# Refining a minibinder against a PrcB C-terminal domain-containing protein

The target is a PrcB C-terminal domain-containing protein from Flavobacteriales, and the sequence used may represent just one domain of it.

Target sequence: MNKKHTFYFGFVLTTIIGLQACGTTNEVLDEKPSEVIVEVMDVAFKNVASGNLQGDGAEGINEGGVVINSQEEWTSLMTKMNSVNEAVKEQSIDFNNTTVLAYFDQIRGSGGYTVEFASVSQTSKSIQVQIKRTASDGNDIEIMTQPYSIVFIEKTDKTVVFINQ

Starting minibinder, 83 residues: SLEVTALTVKGRDYELIISIDRDGPPSIVLIVLNDDTQKTLEYSDDRISAVINRIDGNNVVVDVYDEDGDFRTVTFDLSEIQN

Predicted starting complex, target first:
Amino acid sequence: MNKKHTFYFGFVLTTIIGLQACGTTNEVLDEKPSEVIVEVMDVAFKNVASGNLQGDGAEGINEGGVVINSQEEWTSLMTKMNSVNEAVKEQSIDFNNTTVLAYFDQIRGSGGYTVEFASVSQTSKSIQVQIKRTASDGNDIEIMTQPYSIVFIEKTDKTVVFINQ
Amino acid sequence: SLEVTALTVKGRDYELIISIDRDGPPSIVLIVLNDDTQKTLEYSDDRISAVINRIDGNNVVVDVYDEDGDFRTVTFDLSEIQN
């Protein structure tokens, strides 16, 4: 029975003390929850950089998504990414109007792996990012790589949720 | 595909995010989040859709379906992401 948490109309019995005539009860019928399917709107994103880190983990970047809303955070990420090899050119970003999203894969035993942003969307509460991974077909050079992708979106302070596909 | 449901349970607001990948092996990801905390459940194999069955106290009960219409029920205990 969907959406039903029935609150007794009128008085609800409480298990406190022997009166049990009025008041709030701690039984399953406390509050009426609500559930509403909300509009999910596409968010335009621009690809900035993608590739593979080849420092065998020495860059010190964990697998996962990163949300960058300041120049300090951006410079810190660029310093890490470029700490072993020059992986990406640092560019100037207007963080008054731009949020940067990055995703880093796990370290792989070969080339041929990629990660990319498949979609970015929003609700009033969050940004939803769907990440697409492409696996090696087994014919790639056996070097250690860490795939990554970086995009720009319009400035946001919403919670960002990264969803692997 | 991606579908989001706004939930209000015991005066707190959450989002349930349902993401379905059909480009590879079918899989479904269910994510419940509040402000800074989230809980994720992932399913692989033949799951292709999910529907909220009911909300019972702090429990969000979700039915997840395969292509044949068979389903199983999974539950998010919202108290686990409030702490």

The site is built mostly from β-strands and spans target residues 33–40, 121–130 and 159–165. In the starting design, the binder's first strand paired with the backbone of target Ser34, Val36 and Val38, while its second and third strands lay against the rest of the site.

All structures and effects on binding were computed by a prediction model, not measured. Each step was made on the best design so far, called the current lead.

## 1. T5I

With T5I, the binder's predicted hold on the target tightened. Binder Thr5, in the first strand, had packed against target Glu35 and Val36. Isoleucine kept only the Glu35 contact, while binder Leu33 gained one with target Ser126.

The contacts offer no clear explanation, though isoleucine suits β-strands and may cover the nonpolar stem of the glutamate better. This variant became the current lead.

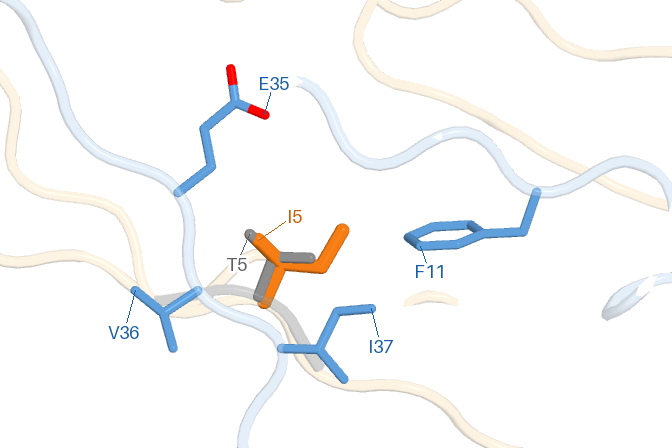
T5I near target Glu35 and Val36, with the old binder laid onto the new pose, the old side chain gray, the new one orange and target residues blue. Dashes in these pictures mark polar contacts in a single prediction; only those that persist from model to model count as bonds in the text.

## 2. E15M

E15M yielded a binder predicted to grip the target far less firmly than the current lead. Binder Glu15, in the second strand, had hydrogen-bonded to target Thr123 and Ser126 and rested against Lys125. Methionine kept only the Lys125 contact, and binder Ser19 and Val29 also lost interactions with target Gln165.

A carboxylate is a good partner for hydroxyl groups and methionine's sulfur a poor one, which probably explains the loss. The change was discarded.

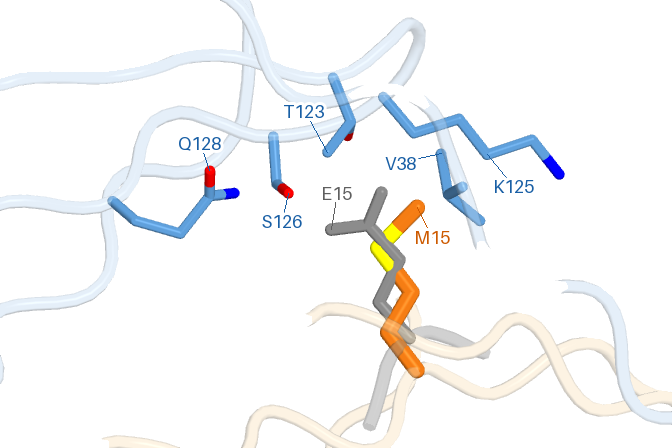
E15M beside target Thr123, Lys125 and Ser126.

## 3. I52N

Predicted affinity for the I52N variant went down. Binder Ile52, in the fifth strand, had packed against target Glu35, but asparagine found no steady contact and the pose shifted. Binder Asn53 gained a hydrogen bond to target Glu35, while Ser19 lost its hydrogen bonding to target Gln165.

A nonpolar side chain at position 52 seems to help seat the binder, so Ile52 stayed.

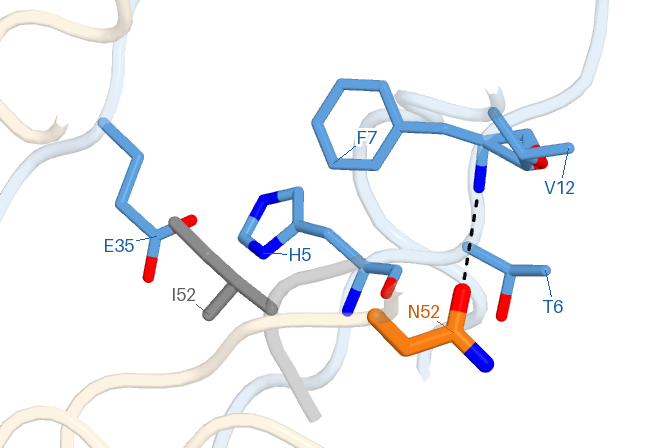
I52N with target Glu35 and nearby N-terminal residues, including Phe7.

## 4. E15L

According to the structural model, E15L greatly decreased binding. The variant could not be placed confidently on the target, so its contacts could not be read. Leucine cannot make the side-chain hydrogen bonds that binder Glu15 formed with target Thr123 and Ser126, a likely reason for the result. The current lead was kept.

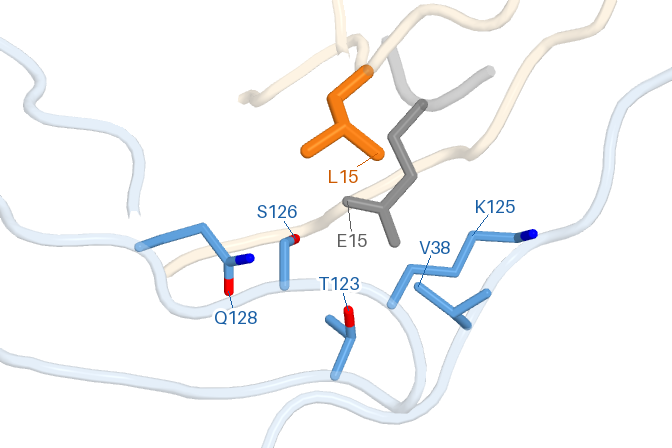
E15L with target Thr123, Lys125 and Ser126.

## 5. L2Y/I5P/L7F

Under L2Y/I5P/L7F, computed affinity fell sharply, and no reliable pose emerged. All three positions lie in the binder's first strand, where Leu2 had packed against target Gln128, and Ile5 and Leu7 against target Glu35.

Proline lacks a backbone NH and tends to distort strands, and the aromatic rings may have been too bulky. Because the changes came together, none can be singled out, and all were dropped.

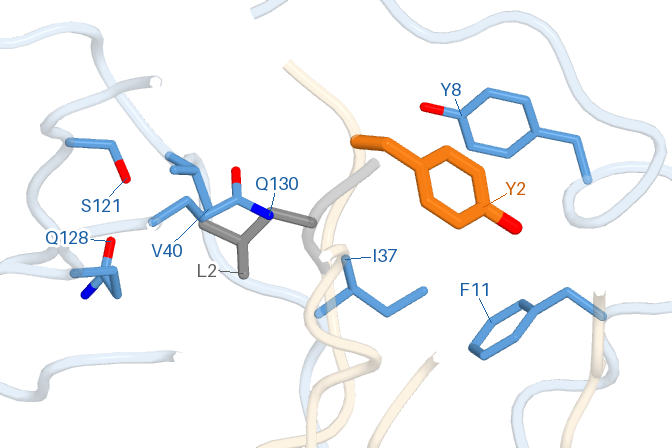
L2Y near target Val40, Gln128 and Gln130, with the variant laid onto the earlier design's pose.

## 6. A6T

The predicted effect of A6T was weaker engagement of the target. Like alanine, threonine at this first-strand position made a backbone hydrogen bond with target Val36. The losses came elsewhere: binder Ser19 and Val29 lost contacts with target Gln165, and Leu33 with target Ser126.

The larger, branched side chain may have nudged the binder, although the local contacts do not show this. Ala6 was retained.

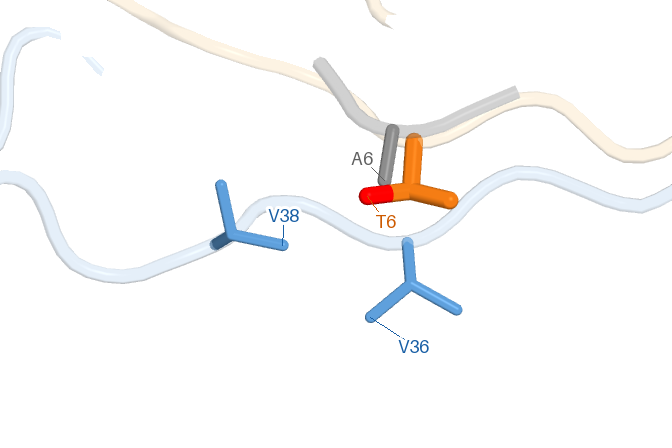
A6T beside target Val36 and Val38.

## 7. L7V

With L7V, the modelled hold on the target was essentially unchanged. Binder Leu7 had packed against target Glu35, whereas the shorter valine only grazed Ser34. The binder's N-terminus gained contacts with target Val40 and Gln130, while its Asp35 lost a salt bridge to target Lys125.

Gains and losses may have cancelled, or leucine's extra reach may matter little. The current lead kept Leu7.

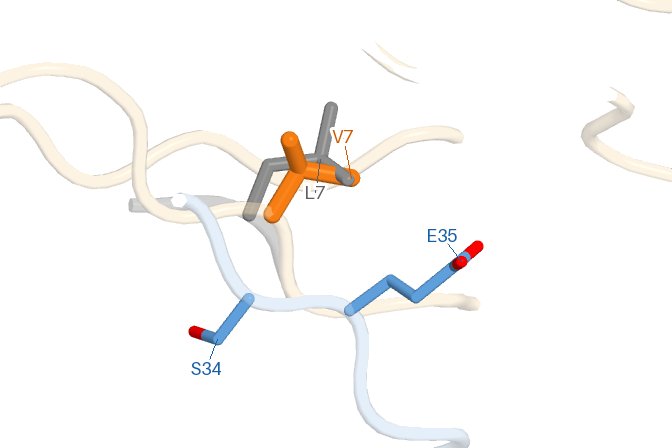
L7V beside target Ser34 and Glu35.

## 8. E15L/R22Q/V51E

E15L/R22Q/V51E gave a binder expected to grip the target far less firmly. Binder Leu15 merely brushed target Val38, Thr123 and Ser126, without glutamate's hydrogen bonds. Binder positions 22, in a loop, and 51, in the fifth strand, had no steady target contact before or after.

E15L alone had caused a large predicted drop in step 4, so it could account for this one. The other changes could not be judged separately, and none was kept.

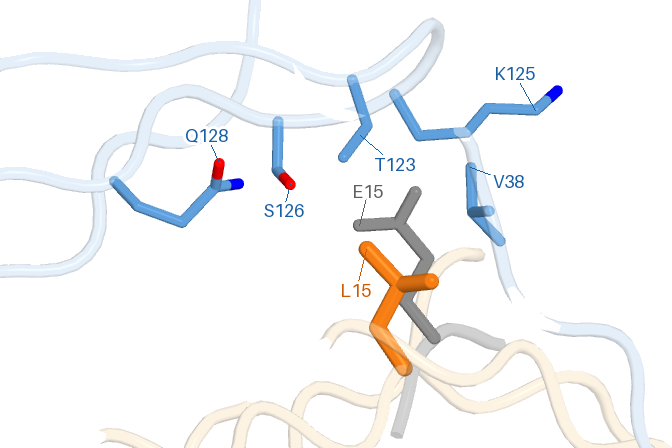
E15L, from the triple variant, with target Val38, Thr123 and Ser126.

## 9. I18A

Predicted affinity for the I18A variant stayed about the same. Binder position 18 lies in the second strand, between the contacting residues Ile17 and Ser19, but neither isoleucine nor alanine touched the target steadily. Strand side chains alternate in direction, so this one probably points away from the site. Ile18 remained.

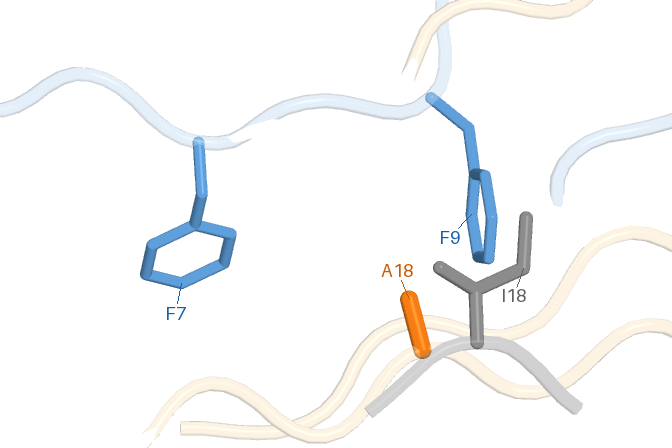
I18A with target Phe7 and Phe9.

## 10. I52V

According to the model, I52V left binding largely unaffected. Binder Val52 packed against target Glu35 just as isoleucine had. Together with step 3, this suggests that a branched, nonpolar side chain matters more here than its exact length. The current lead did not change.

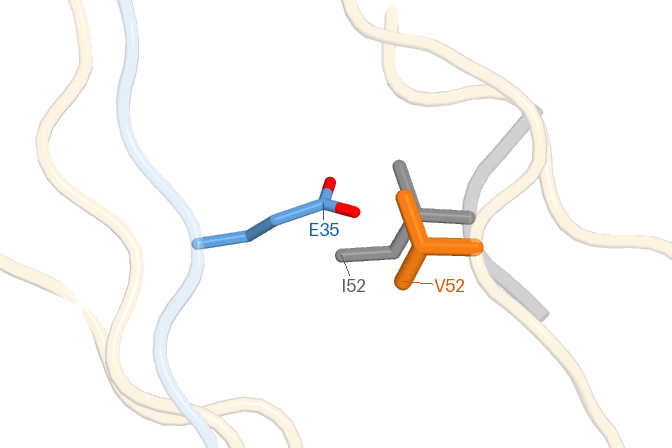
I52V beside target Glu35.

## 11. K10R/R54K/N59D

Under K10R/R54K/N59D, predicted affinity went up. These binder positions sit in a loop, the fifth strand and the sixth strand, respectively, and none had a steady target contact before or after.

The contacts therefore do not explain the gain, and no single change can take the credit. All three were carried into the new current lead.

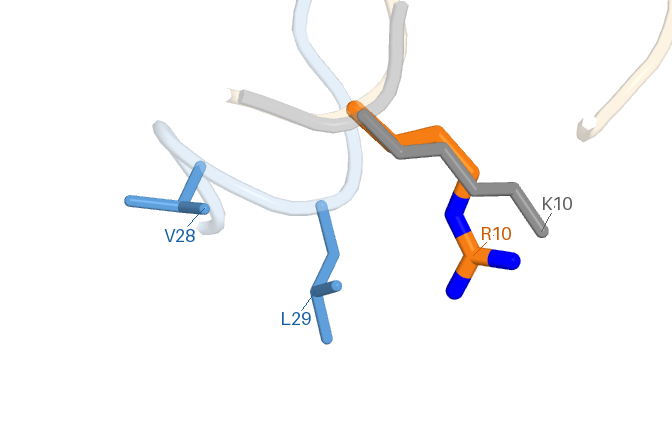
K10R with target Val28 and Leu29.

## 12. D35L

D35L improved computed engagement of the target. Binder Asp35, in a loop, had formed a salt bridge with target Lys125 in the starting design, but by now made only glancing contact with Lys125 and Thr159. Leucine packed against Lys125. Nearby, binder Leu33 gained contact with target Thr159, and binder Glu15 shifted its packing from Lys125 to Thr123.

Lysine has a long hydrocarbon stem, and covering it may be worth more than a loose charge pairing. This variant became the current lead.

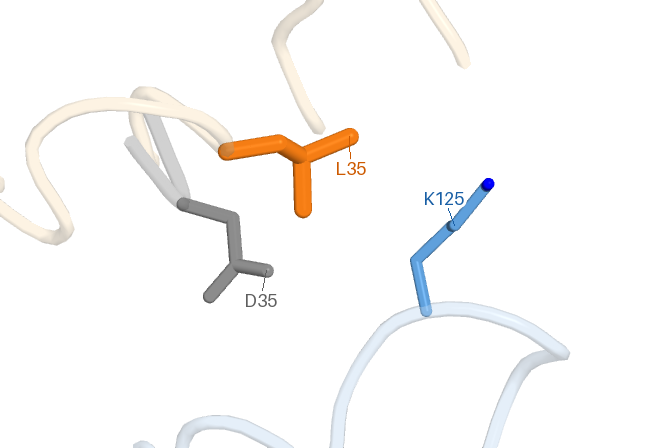
D35L beside target Lys125, with the old binder laid onto the new pose.

## 13. E15A/Q38L/A50L

With E15A/Q38L/A50L, the predicted hold loosened greatly, and the model found no dependable pose. Binder Glu15 had hydrogen-bonded to target Thr123 and Ser126, and binder Gln38, in the fourth strand, to target Thr159. Binder Ala50 had no steady contact.

Neither alanine nor leucine can supply those side-chain bonds. The result fits the earlier losses at position 15, but does not isolate any change. The variant was set aside.

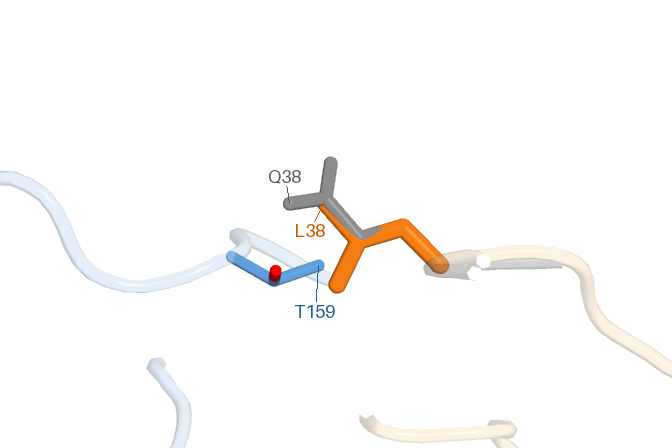
Q38L near target Thr159, with the variant laid onto the earlier design's pose.

## 14. V4I

V4I yielded a binder predicted to grip about as firmly as the current lead. Like valine, binder Ile4 paired with the backbone of target Val38 and packed against Val38, Val40, Thr123 and Gln128. This partly hydrophobic patch apparently had room for the extra carbon but did not reward it, so Val4 stayed.

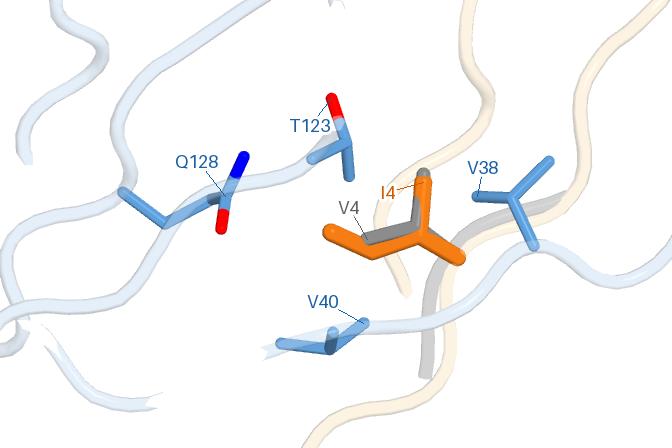
V4I among target Val38, Val40, Thr123 and Gln128.

## 15. I18A

Predicted affinity again held about steady when I18A was made on the updated lead. Binder position 18 still had no steady target contact, and only modest packing differences appeared elsewhere. As in step 9, this side chain seemed to contribute little to the interface, and the change was not adopted.

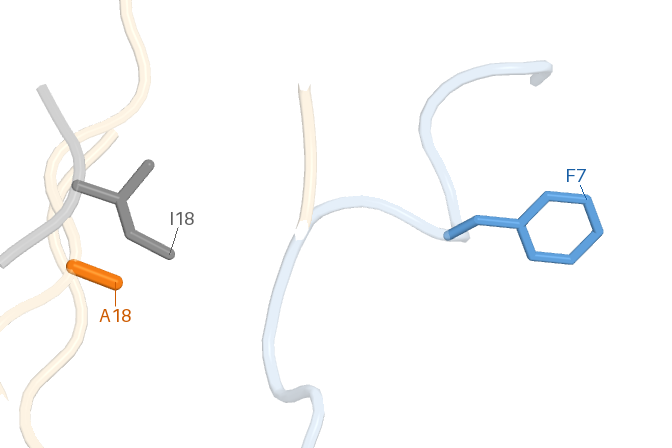
I18A with target Phe7.

## The final design

The best design, reached in step 12, carried T5I/K10R/D35L/R54K/N59D. It was predicted to bind far better than the starting design, with a confidently modelled interface.

Final sequence: SLEVIALTVRGRDYELIISIDRDGPPSIVLIVLNLDTQKTLEYSDDRISAVINKIDGNDVVVDVYDEDGDFRTVTFDLSEIQN

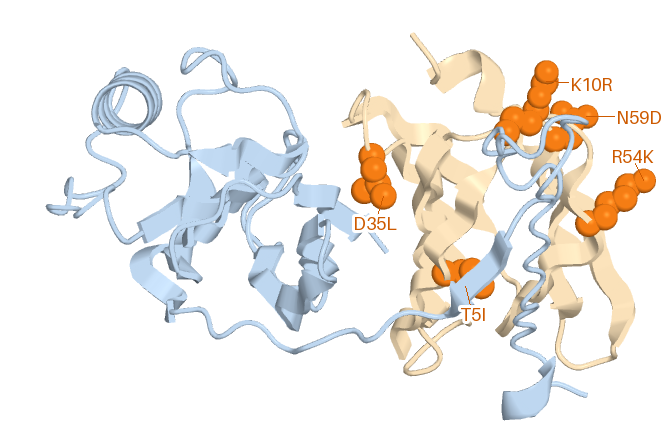
The final complex, with the target pale blue, the binder pale orange and side chains that differ from the start as orange spheres.

## What this target wants from a binder

The predictions favor a first strand that pairs through binder positions 4, 6 and 8 with target Val38, Val36 and Ser34. Valine or isoleucine suits position 4, and alanine was preferred to threonine at 6.

They most clearly favor glutamate at binder position 15, hydrogen-bonded to target Thr123 and Ser126. Nonpolar side chains are favored against the target's long charged residues: isoleucine at 5 and isoleucine or valine at 52 against Glu35, and leucine at 35 against Lys125.

In the final model, binder Ile17, Val29, Ile31 and Leu33 covered target Val161 and Ile163, while Ser19, Ser27 and Gln38 hydrogen-bonded to target Gln130, Gln165 and Thr159. None of these was varied alone.

The predictions argue against nonpolar residues at 15, asparagine at 52, and combining proline with bulky aromatics in the pairing strand.